Designing a minibinder against an HxlR family regulator

A tyrosine stands among a run of leucines on one helix of the target, an HxlR family transcriptional regulator from Actinomycetes. Its aromatic ring and hydroxyl interrupt a largely oily surface bordered by arginines. Every structure and change in binding described here is computed, not measured.

Target sequence: MEAALAVLSGRWTTLVLRELIHGPRSYGDLSGALPRLSDKVLSDRLRTMVEQGRAERGETTGFPTRTTYSLTDRGLLLRPLLVELYRTGQGLLDTRGP

Starting binder, 92 residues: HSAVELLDEMVEAMKPTAVNWAMSVILNQPDDFELPDSFVEDAIIAMFEMFFEHNGLEISRKAIKRAARRLMKYVRKGFRIGRKLKRKAKNQ

Folding the sequences together gives this model.
């Protein structure tokens, strides 16, 4: 459900991607930059993006260490393929009729 | 009408797109760029799962994995074509 909403809407995933393009971000950085996104939605988006390999979780080298998220180059590259796969399926489904 | 038939149609329709996308990735990235096959395959599996769940269509994970492997043949073909084209450009 959550992954389908991220792809179909594109909006929250796109906003998180736009933040991560500028470099690694802590959870607090992302929450502060996207204040209208609830903690649950942000957490779910990040978890999904990490599970899909579009983002990676890391830690700062400073003190105290903090969990950071960064966009993988791979995550950006996969988007056109995956969007077209979904659109193709939807198009085929729409033409099957009753 | 089966979900498996739809899945097969999706793979068939996506073959040219998979080749072209993979070729473009190679052509537009540095020569030492690496994108593991398993990374792409896992993403395709996840997208198939989401598509069928979203549309309320039952499908086995085994069928999805098989379809993803079929589509991956065309992704790999695109990678090979891209690398070959890069080598030809450098040798000129």
């Amino acid at each position: 459900m959550e992954a389908a909403l991220a792809v179909l809407s594109g909006r929250w995933t796109t906003l998180v991607l736009r933040e991560l393009i500028h470099g690694p971000r802590s959870y607090g950085d992302l929450s502060g930059a996207l204040p209208r996104l609830s903690d649950k939605v942000l957490s779910d988006r990040l978890r999904t993006m990490v599970e899909q390999g579009r983002a990676e979780r890391g830690e700062t080298t400073g003190f105290p260490t903090r969990t950071t998220y960064s966009l993988t180059d791979r995550g950006l590259l996969l988007r056109p393929l995956l969007v077209e796969l979904y659109r193709t399926g939807q198009g085929l489904l729409d033409t099957r009729g009753p | 009408h089966s979900a498996v038939e739809l899945l097969d149609e999706m793979v068939e329709a996506m073959k040219p797109t998979a080749v072209n996308w993979a070729m473009s990735v190679i052509l537009n990235q540095p020569d030492d760029f690496e994108l593991p096959d398993s990374f792409v395959e896992d993403a395709i599996i996840a997208m198939f799962e989401m598509f069928f769940e979203h549309n309320g269509l039952e499908i086995s994970r085994k069928a999805i994995k098989r379809a993803a492997r079929r589509l991956m043949k065309y992704v790999r073909k695109g990678f090979r074509i891209g690398r070959k084209l890069k080598r030809k450009a450098k040798n000129q």

In the starting model, the binder's first helix lays Met10, Met14 and Trp21 along the target's leucines, while its second sets Met47, Met50 and Phe51 against that tyrosine, Tyr86. All mutations are in the binder, and each variant is compared with the baseline, the best design so far.

Q: How does p.Phe39Val change affinity for the target?

A: It is predicted to leave it unchanged. On the binder's second helix, Phe39 rests against target Gly53, Arg74 and Leu78. The smaller valine meets target Gln52 and Arg54 instead, which may offset losing the ring. The baseline stays.

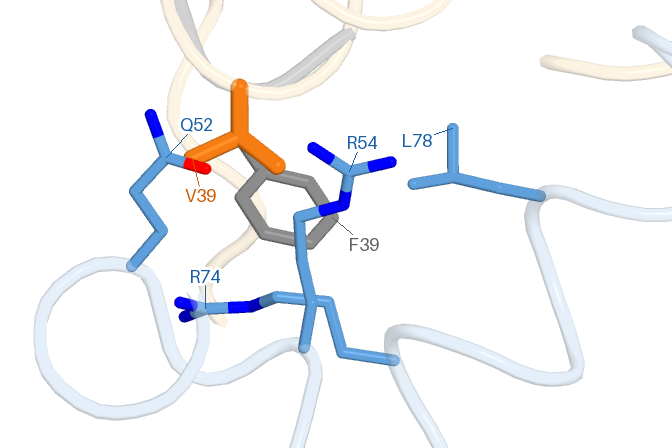
Binder p.Phe39Val near target Gln52, Arg54, Arg74 and Leu78, with the old side chain gray, the new one orange and target residues blue. Throughout, dashed lines are the polar contacts of just the one model drawn; only those that persist from model to model count as bonds in the text.

Q: If the p.Gln29Arg variant were built, would it beat the baseline at binding the target?

A: Probably not; they are predicted to be even. Glutamine and arginine at this loop position both lean on target Leu77, which offers the new charge no partner. The mutation is not kept.

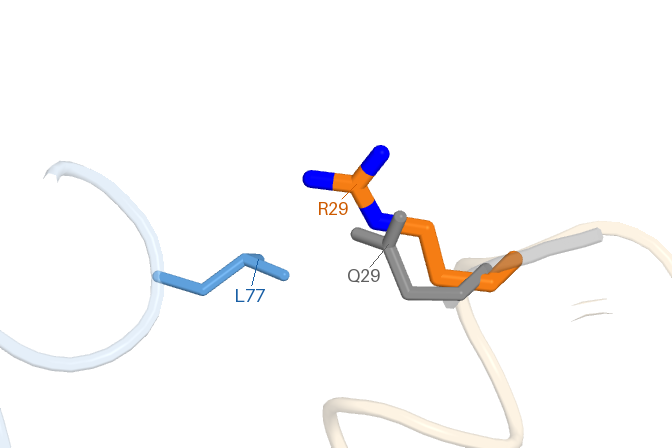
Binder p.Gln29Arg beside target Leu77.

Q: What does p.Glu5Met/p.Glu34Leu/p.Ile44Val do to complex formation?

A: It is predicted to leave it unaffected. Binder position 5, on the first helix, only grazes target Arg96 either way. In the binder's loop, Leu34 turns a marginal contact with target Arg74 into a backbone hydrogen bond, while second-helix Val44 loosens isoleucine's packing against target Leu81. Gain and loss may cancel, and the baseline stands.

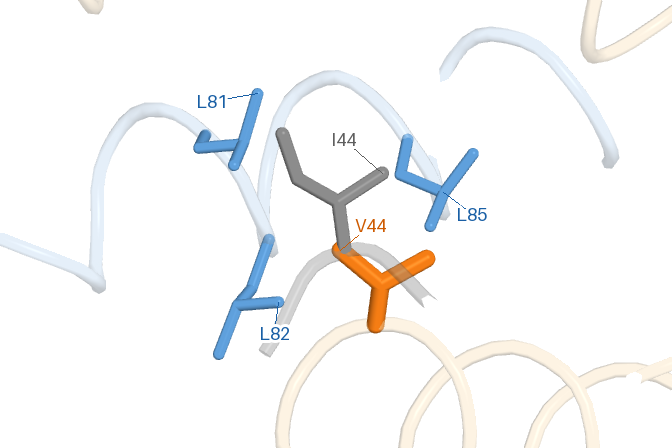
Binder p.Ile44Val with target Leu81, Leu82 and Leu85.

Q: Where does the p.Phe33Thr variant land relative to the baseline?

A: On par, by prediction. In the binder's loop, threonine hardly reaches target Leu77, where the ring rested, but neighbouring binder Glu34 gains a salt bridge to target Arg74, perhaps compensating. Phenylalanine stays.

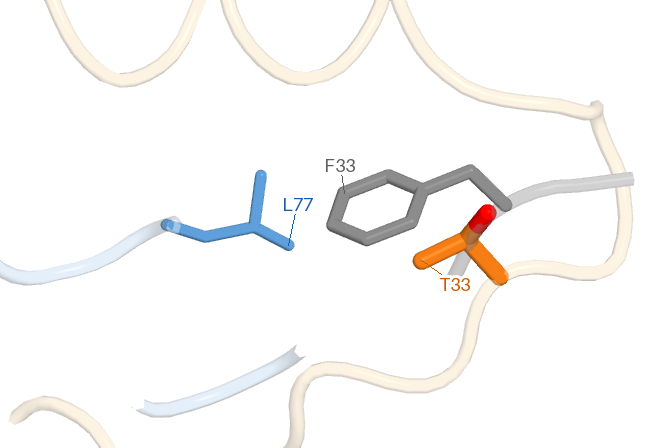
Binder p.Phe33Thr next to target Leu77.

Q: Does the p.Ala43Trp variant bind the target more tightly than the baseline?

A: No, predicted binding is essentially unchanged. The second-helix alanine touches target Leu82, and tryptophan extends to target Leu17, Ile21, Arg54, Leu71 and Leu78, while binder Pro36 leaves target Arg74. Wider contact need not mean a better design, and alanine remains.

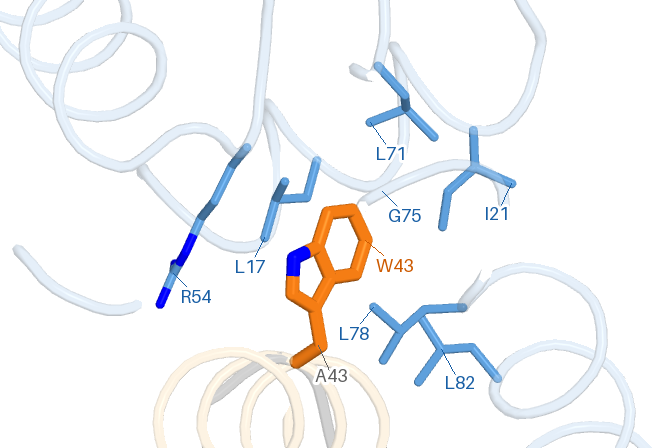
Binder p.Ala43Trp among target Leu17, Ile21, Arg54, Leu71, Leu78 and Leu82.

Q: How does p.Gln29Lys/p.Phe51Ile/p.Leu57Gly change affinity for the target?

A: It is predicted to lower it. Binder Lys29 still meets target Leu77. However, where binder Phe51 spans target Tyr86, Gly89 and Gln90, isoleucine reaches Leu85 and Tyr86, and glycine at loop position 57 gives up target Leu93, although binder Leu6 picks that residue up. Thinner packing at this end of the target helix is a plausible cause, but no mutation is isolated. All are dropped.

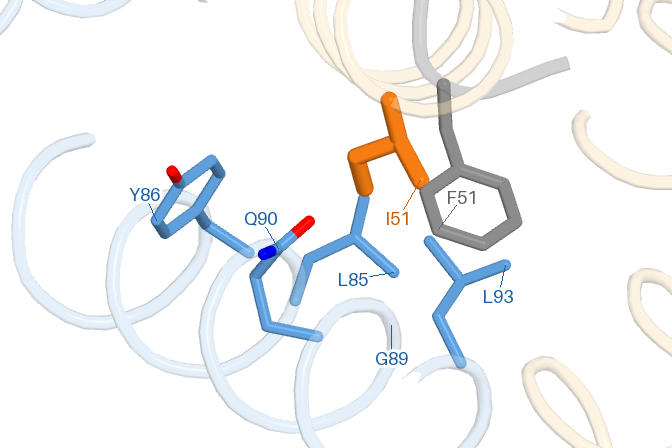
Binder p.Phe51Ile with target Leu85, Tyr86, Gly89, Gln90 and Leu93.

Q: If the p.Phe39Asn variant were built, would it beat the baseline?

A: Probably not; the prediction is a tie. Asparagine trades the ring's contacts for a hydrogen bond to the backbone of target Gln52 and packing against target Arg54. Binder Met50 also reaches target Arg18. As with valine, the ring appears replaceable, though the baseline retains it.

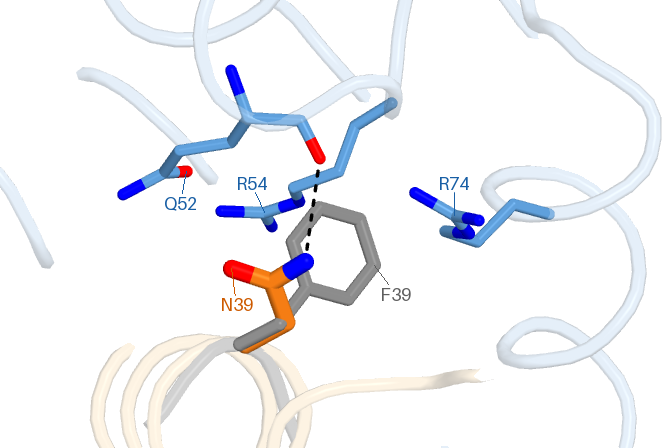
Binder p.Phe39Asn near target Gln52, Arg54 and Arg74.

Q: What does p.Arg61Phe do to complex formation?

A: Complex formation is predicted to be favoured. On the binder's third helix, Arg61 has no lasting target contact, whereas phenylalanine lies against target Arg11. An aromatic ring suits an arginine neighbour, and removing a positive charge may ease repulsion.

Other shifts may contribute. Binder Asp42 gains a salt bridge to target Arg54, binder Phe33 replaces Pro36 against target Arg74, and binder Phe39 moves from target Gly53 to Gly75. This variant becomes the baseline.

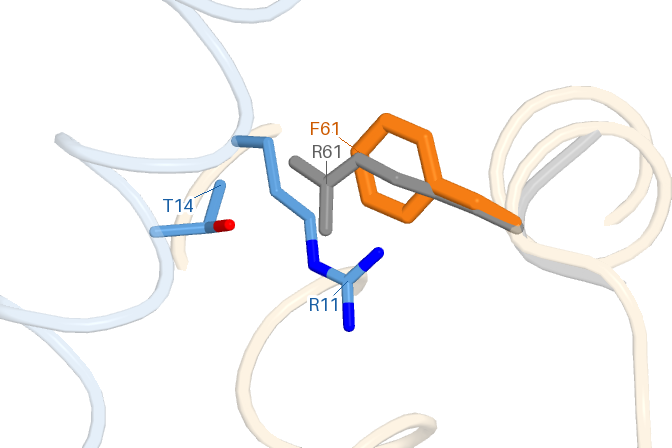
Binder p.Arg61Phe with target Arg11 and Thr14.

Q: Where does the p.Glu9Met/p.Glu34Tyr/p.Ala46His variant land relative to the baseline?

A: It is predicted to land below it. On the binder's first helix, Met9 exchanges a salt bridge with target Arg96 for contact with target Leu92. Binder Tyr34 preserves the backbone hydrogen bond to target Arg74. On the second helix, Ala46 fits against target Thr14 and Arg18, while histidine only brushes Thr14 and Leu17.

Binder Leu6 also leaves target Arg96, and binder Glu49 loses its hydrogen bond to target Thr14, though binder Asn55 gains one to target Gln90. The lost charge pair or histidine's bulk could be responsible. None of the mutations is kept.

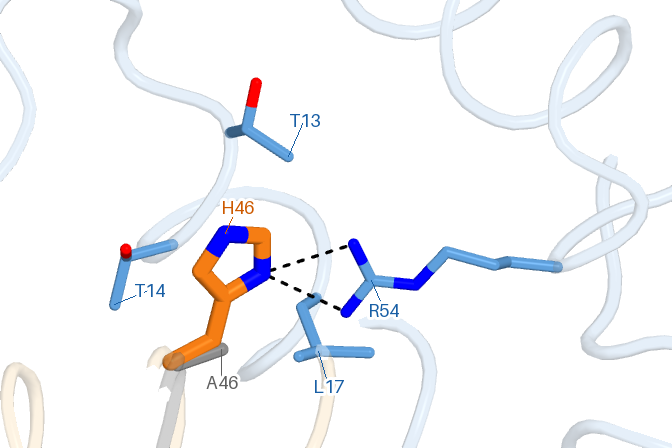
Binder p.Ala46His near target Thr13, Thr14, Leu17 and Arg54.

Q: Does the p.Gln29Phe variant bind the target more tightly than the baseline?

A: No; predicted binding is weaker. Both side chains rest on target Leu77, so the local contact does not explain it. Farther off, binder Leu6 leaves target Arg96 and binder Glu49 loses its hydrogen bond to target Thr14, suggesting a shift in how the binder sits. Glutamine stays.

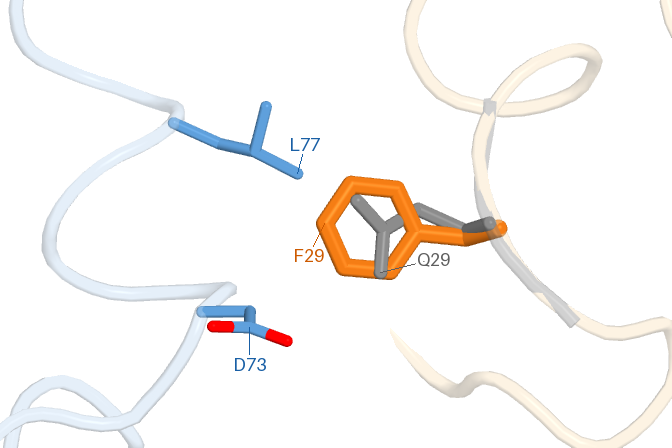
Binder p.Gln29Phe beside target Asp73 and Leu77.

Q: How does p.Glu49Tyr change affinity for the target?

A: It is expected to lower it. From the binder's second helix, Glu49 lies along target Arg11, forms a salt bridge with it and hydrogen bonds to target Thr14. The uncharged, bulkier tyrosine makes no stable contact, which likely explains the loss. Glutamate remains.

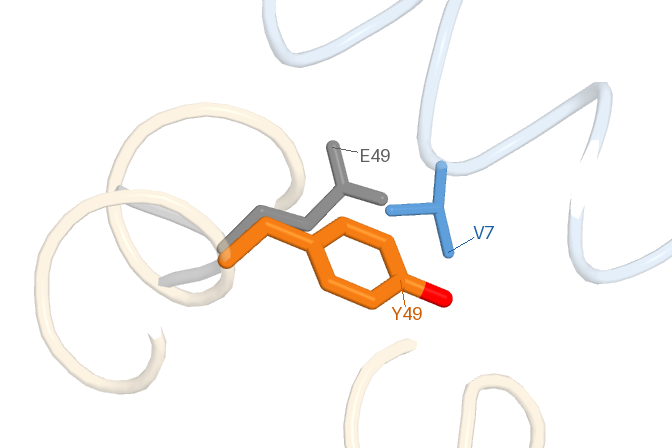
Binder p.Glu49Tyr with target Val7.

Q: If the p.Glu9Asn/p.Phe33Tyr/p.Glu49Gln variant were built, would it beat the baseline?

A: Probably not; it is predicted to fall short. Binder Tyr33 keeps the ring's contacts with target Arg74 and Leu77. Binder Asn9 loses the salt bridge to target Arg96, which binder Leu6 also leaves. Binder Gln49 still hydrogen bonds to target Thr14 but lets go of Arg11. Amides lack the acids' charge, which seems the likeliest cause, though the effects cannot be separated. The baseline holds.

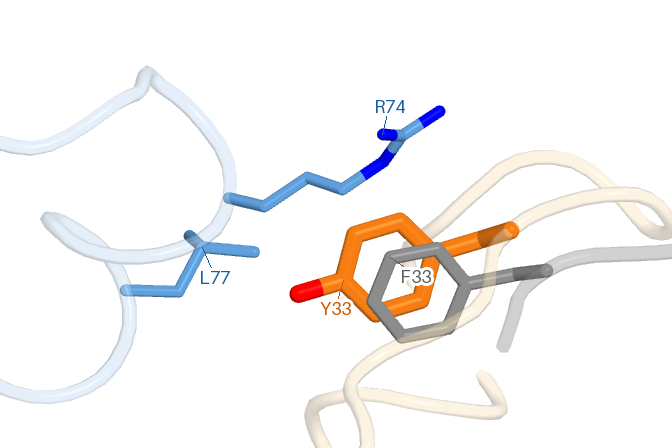
Binder p.Phe33Tyr beside target Arg74 and Leu77.

Q: What does p.Glu34Gln/p.Ala46Val/p.Phe51Tyr do to complex formation?

A: It is predicted to leave it unaffected. Binder Gln34 keeps the backbone bond to target Arg74, binder Val46 adds target Leu17 and Ile21, and binder Tyr51 retains the ring's packing while hydrogen bonding to the backbone of target Gly89. Binder Asn55 gains a hydrogen bond to target Gln90 as binder Glu49 loses one to target Thr14. The mutations appear tolerated together but are not adopted.

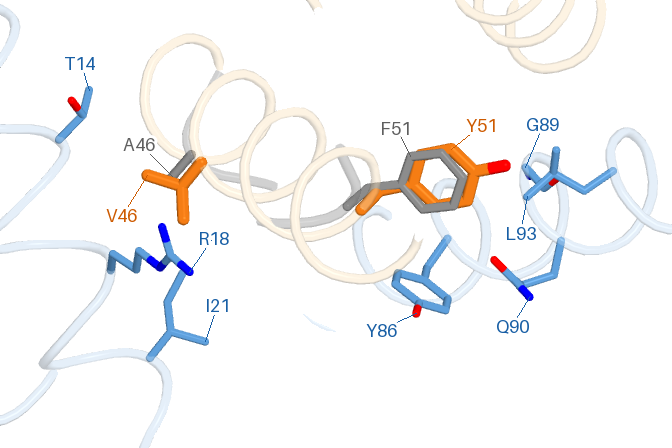
Binder p.Ala46Val/p.Phe51Tyr with target Thr14, Arg18, Ile21, Tyr86, Gly89, Gln90 and Leu93.

Q: Where does the p.Leu35Met/p.Pro36Glu/p.Met47Thr variant land relative to the baseline?

A: Above it, by prediction. In the binder's loop, flexible Met35 keeps target Arg74 and adds Leu78, while position 36 goes from skimming target Arg74 to skimming Gln52. Binder Thr47 meets target Leu82, Leu85 and Tyr86, as methionine does, and binder Asn55 gains a hydrogen bond to target Gln90. Extra packing or an added acid near the target's arginines may help, but no single mutation can take the credit. All three enter the baseline.

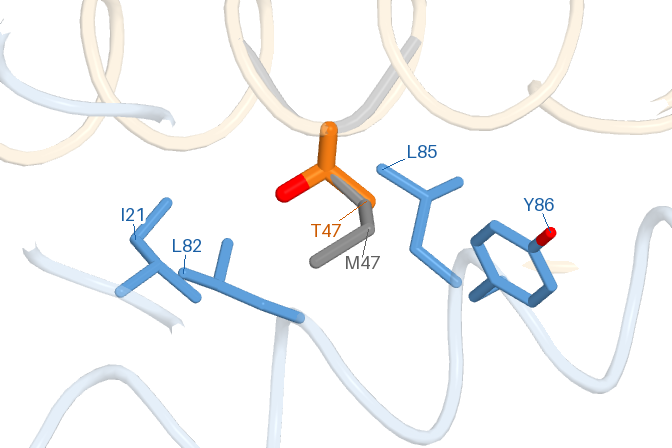
Binder p.Met47Thr among target Ile21, Leu82, Leu85 and Tyr86.

Q: On this baseline, does p.Ala43Trp make the binder hold the target more tightly?

A: No; modelled binding is weaker. Tryptophan again reaches beyond target Leu82 to Leu17, Arg54, Leu71 and Leu78. Binder Met35 slides from target Leu78 to Leu77, binder Phe33 yields target Arg74 to binder Phe39, and binder Ser38 loses its hydrogen bond to target Arg54, while binder Met50 gains target Tyr86. Bulk that was tolerated earlier may now disturb its neighbours. Alanine stays.

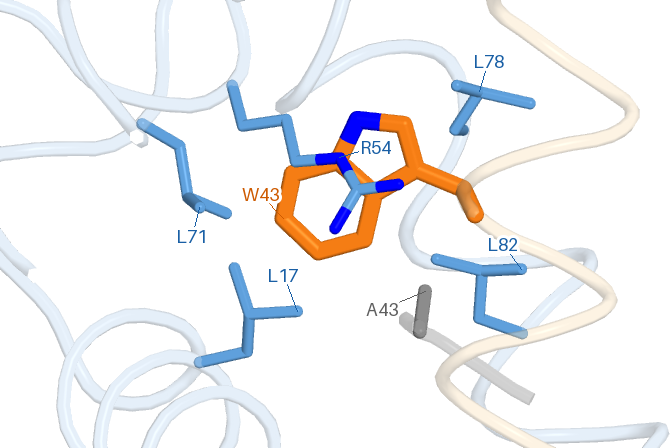
Binder p.Ala43Trp with target Leu17, Arg54, Leu71, Leu78 and Leu82.

Q: How does p.Met50Glu change affinity for the target?

A: It is predicted to raise it. On the binder's second helix, Met50 lies against target Arg18 and Ile21. Glutamate keeps Arg18 and exchanges Ile21 for target His22, to which it hydrogen bonds. An acid probably suits this polar, basic patch, even though binder Asn55 loses its bond to target Gln90. The mutation is kept.

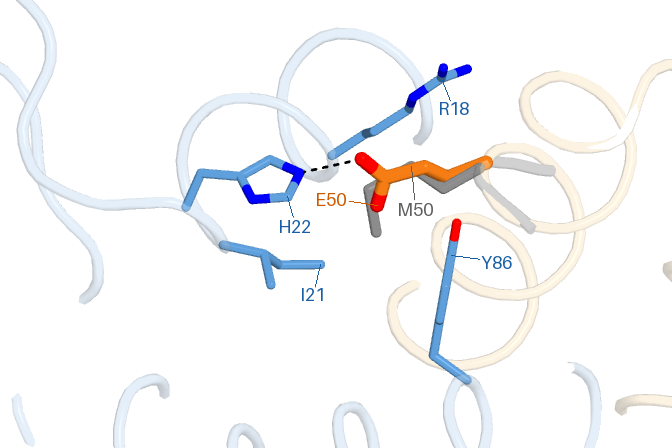
Binder p.Met50Glu near target Arg18, Ile21, His22 and Tyr86.

The best design overall carries p.Leu35Met/p.Pro36Glu/p.Met47Thr/p.Met50Glu/p.Arg61Phe. It is predicted to bind far better than the start, and its interface is modelled with confidence.

Final binder: HSAVELLDEMVEAMKPTAVNWAMSVILNQPDDFEMEDSFVEDAIIATFEEFFEHNGLEISFKAIKRAARRLMKYVRKGFRIGRKLKRKAKNQ

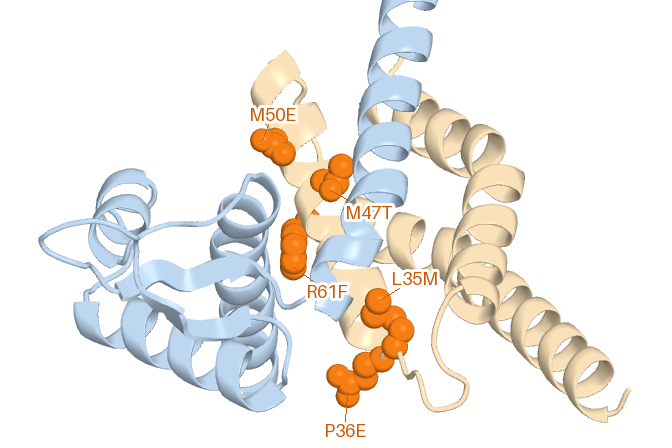
The whole final complex, with the target pale blue, the binder pale orange and side chains that differ from the start as orange spheres.

The predictions favour a binder that covers the target's leucine-rich helix with mostly nonpolar side chains: binder Leu6, Met10, Met14, Trp21, Ile44, Phe48 and Leu57, with an aromatic ring at 51 against target Tyr86. Binder Met35, Glu36 and Thr47 are favoured as a set. Around this core, the target's basic residues appear to want acids, pairing binder Glu9 with target Arg96, and likewise Asp42 with Arg54, Glu49 with Arg11, Glu50 with His22 and Glu53 with Arg18. Near target Arg11, phenylalanine is preferred to arginine at binder position 61.

Binder positions 33 and 39 accept smaller residues, at least in the starting design. The predictions argue against phenylalanine at binder position 29, tryptophan at 43 and tyrosine at 49. Less certainly, because the mutations come in groups, they also discourage neutralising binder Glu9, placing histidine at 46 and trimming the side chains at 51 and 57.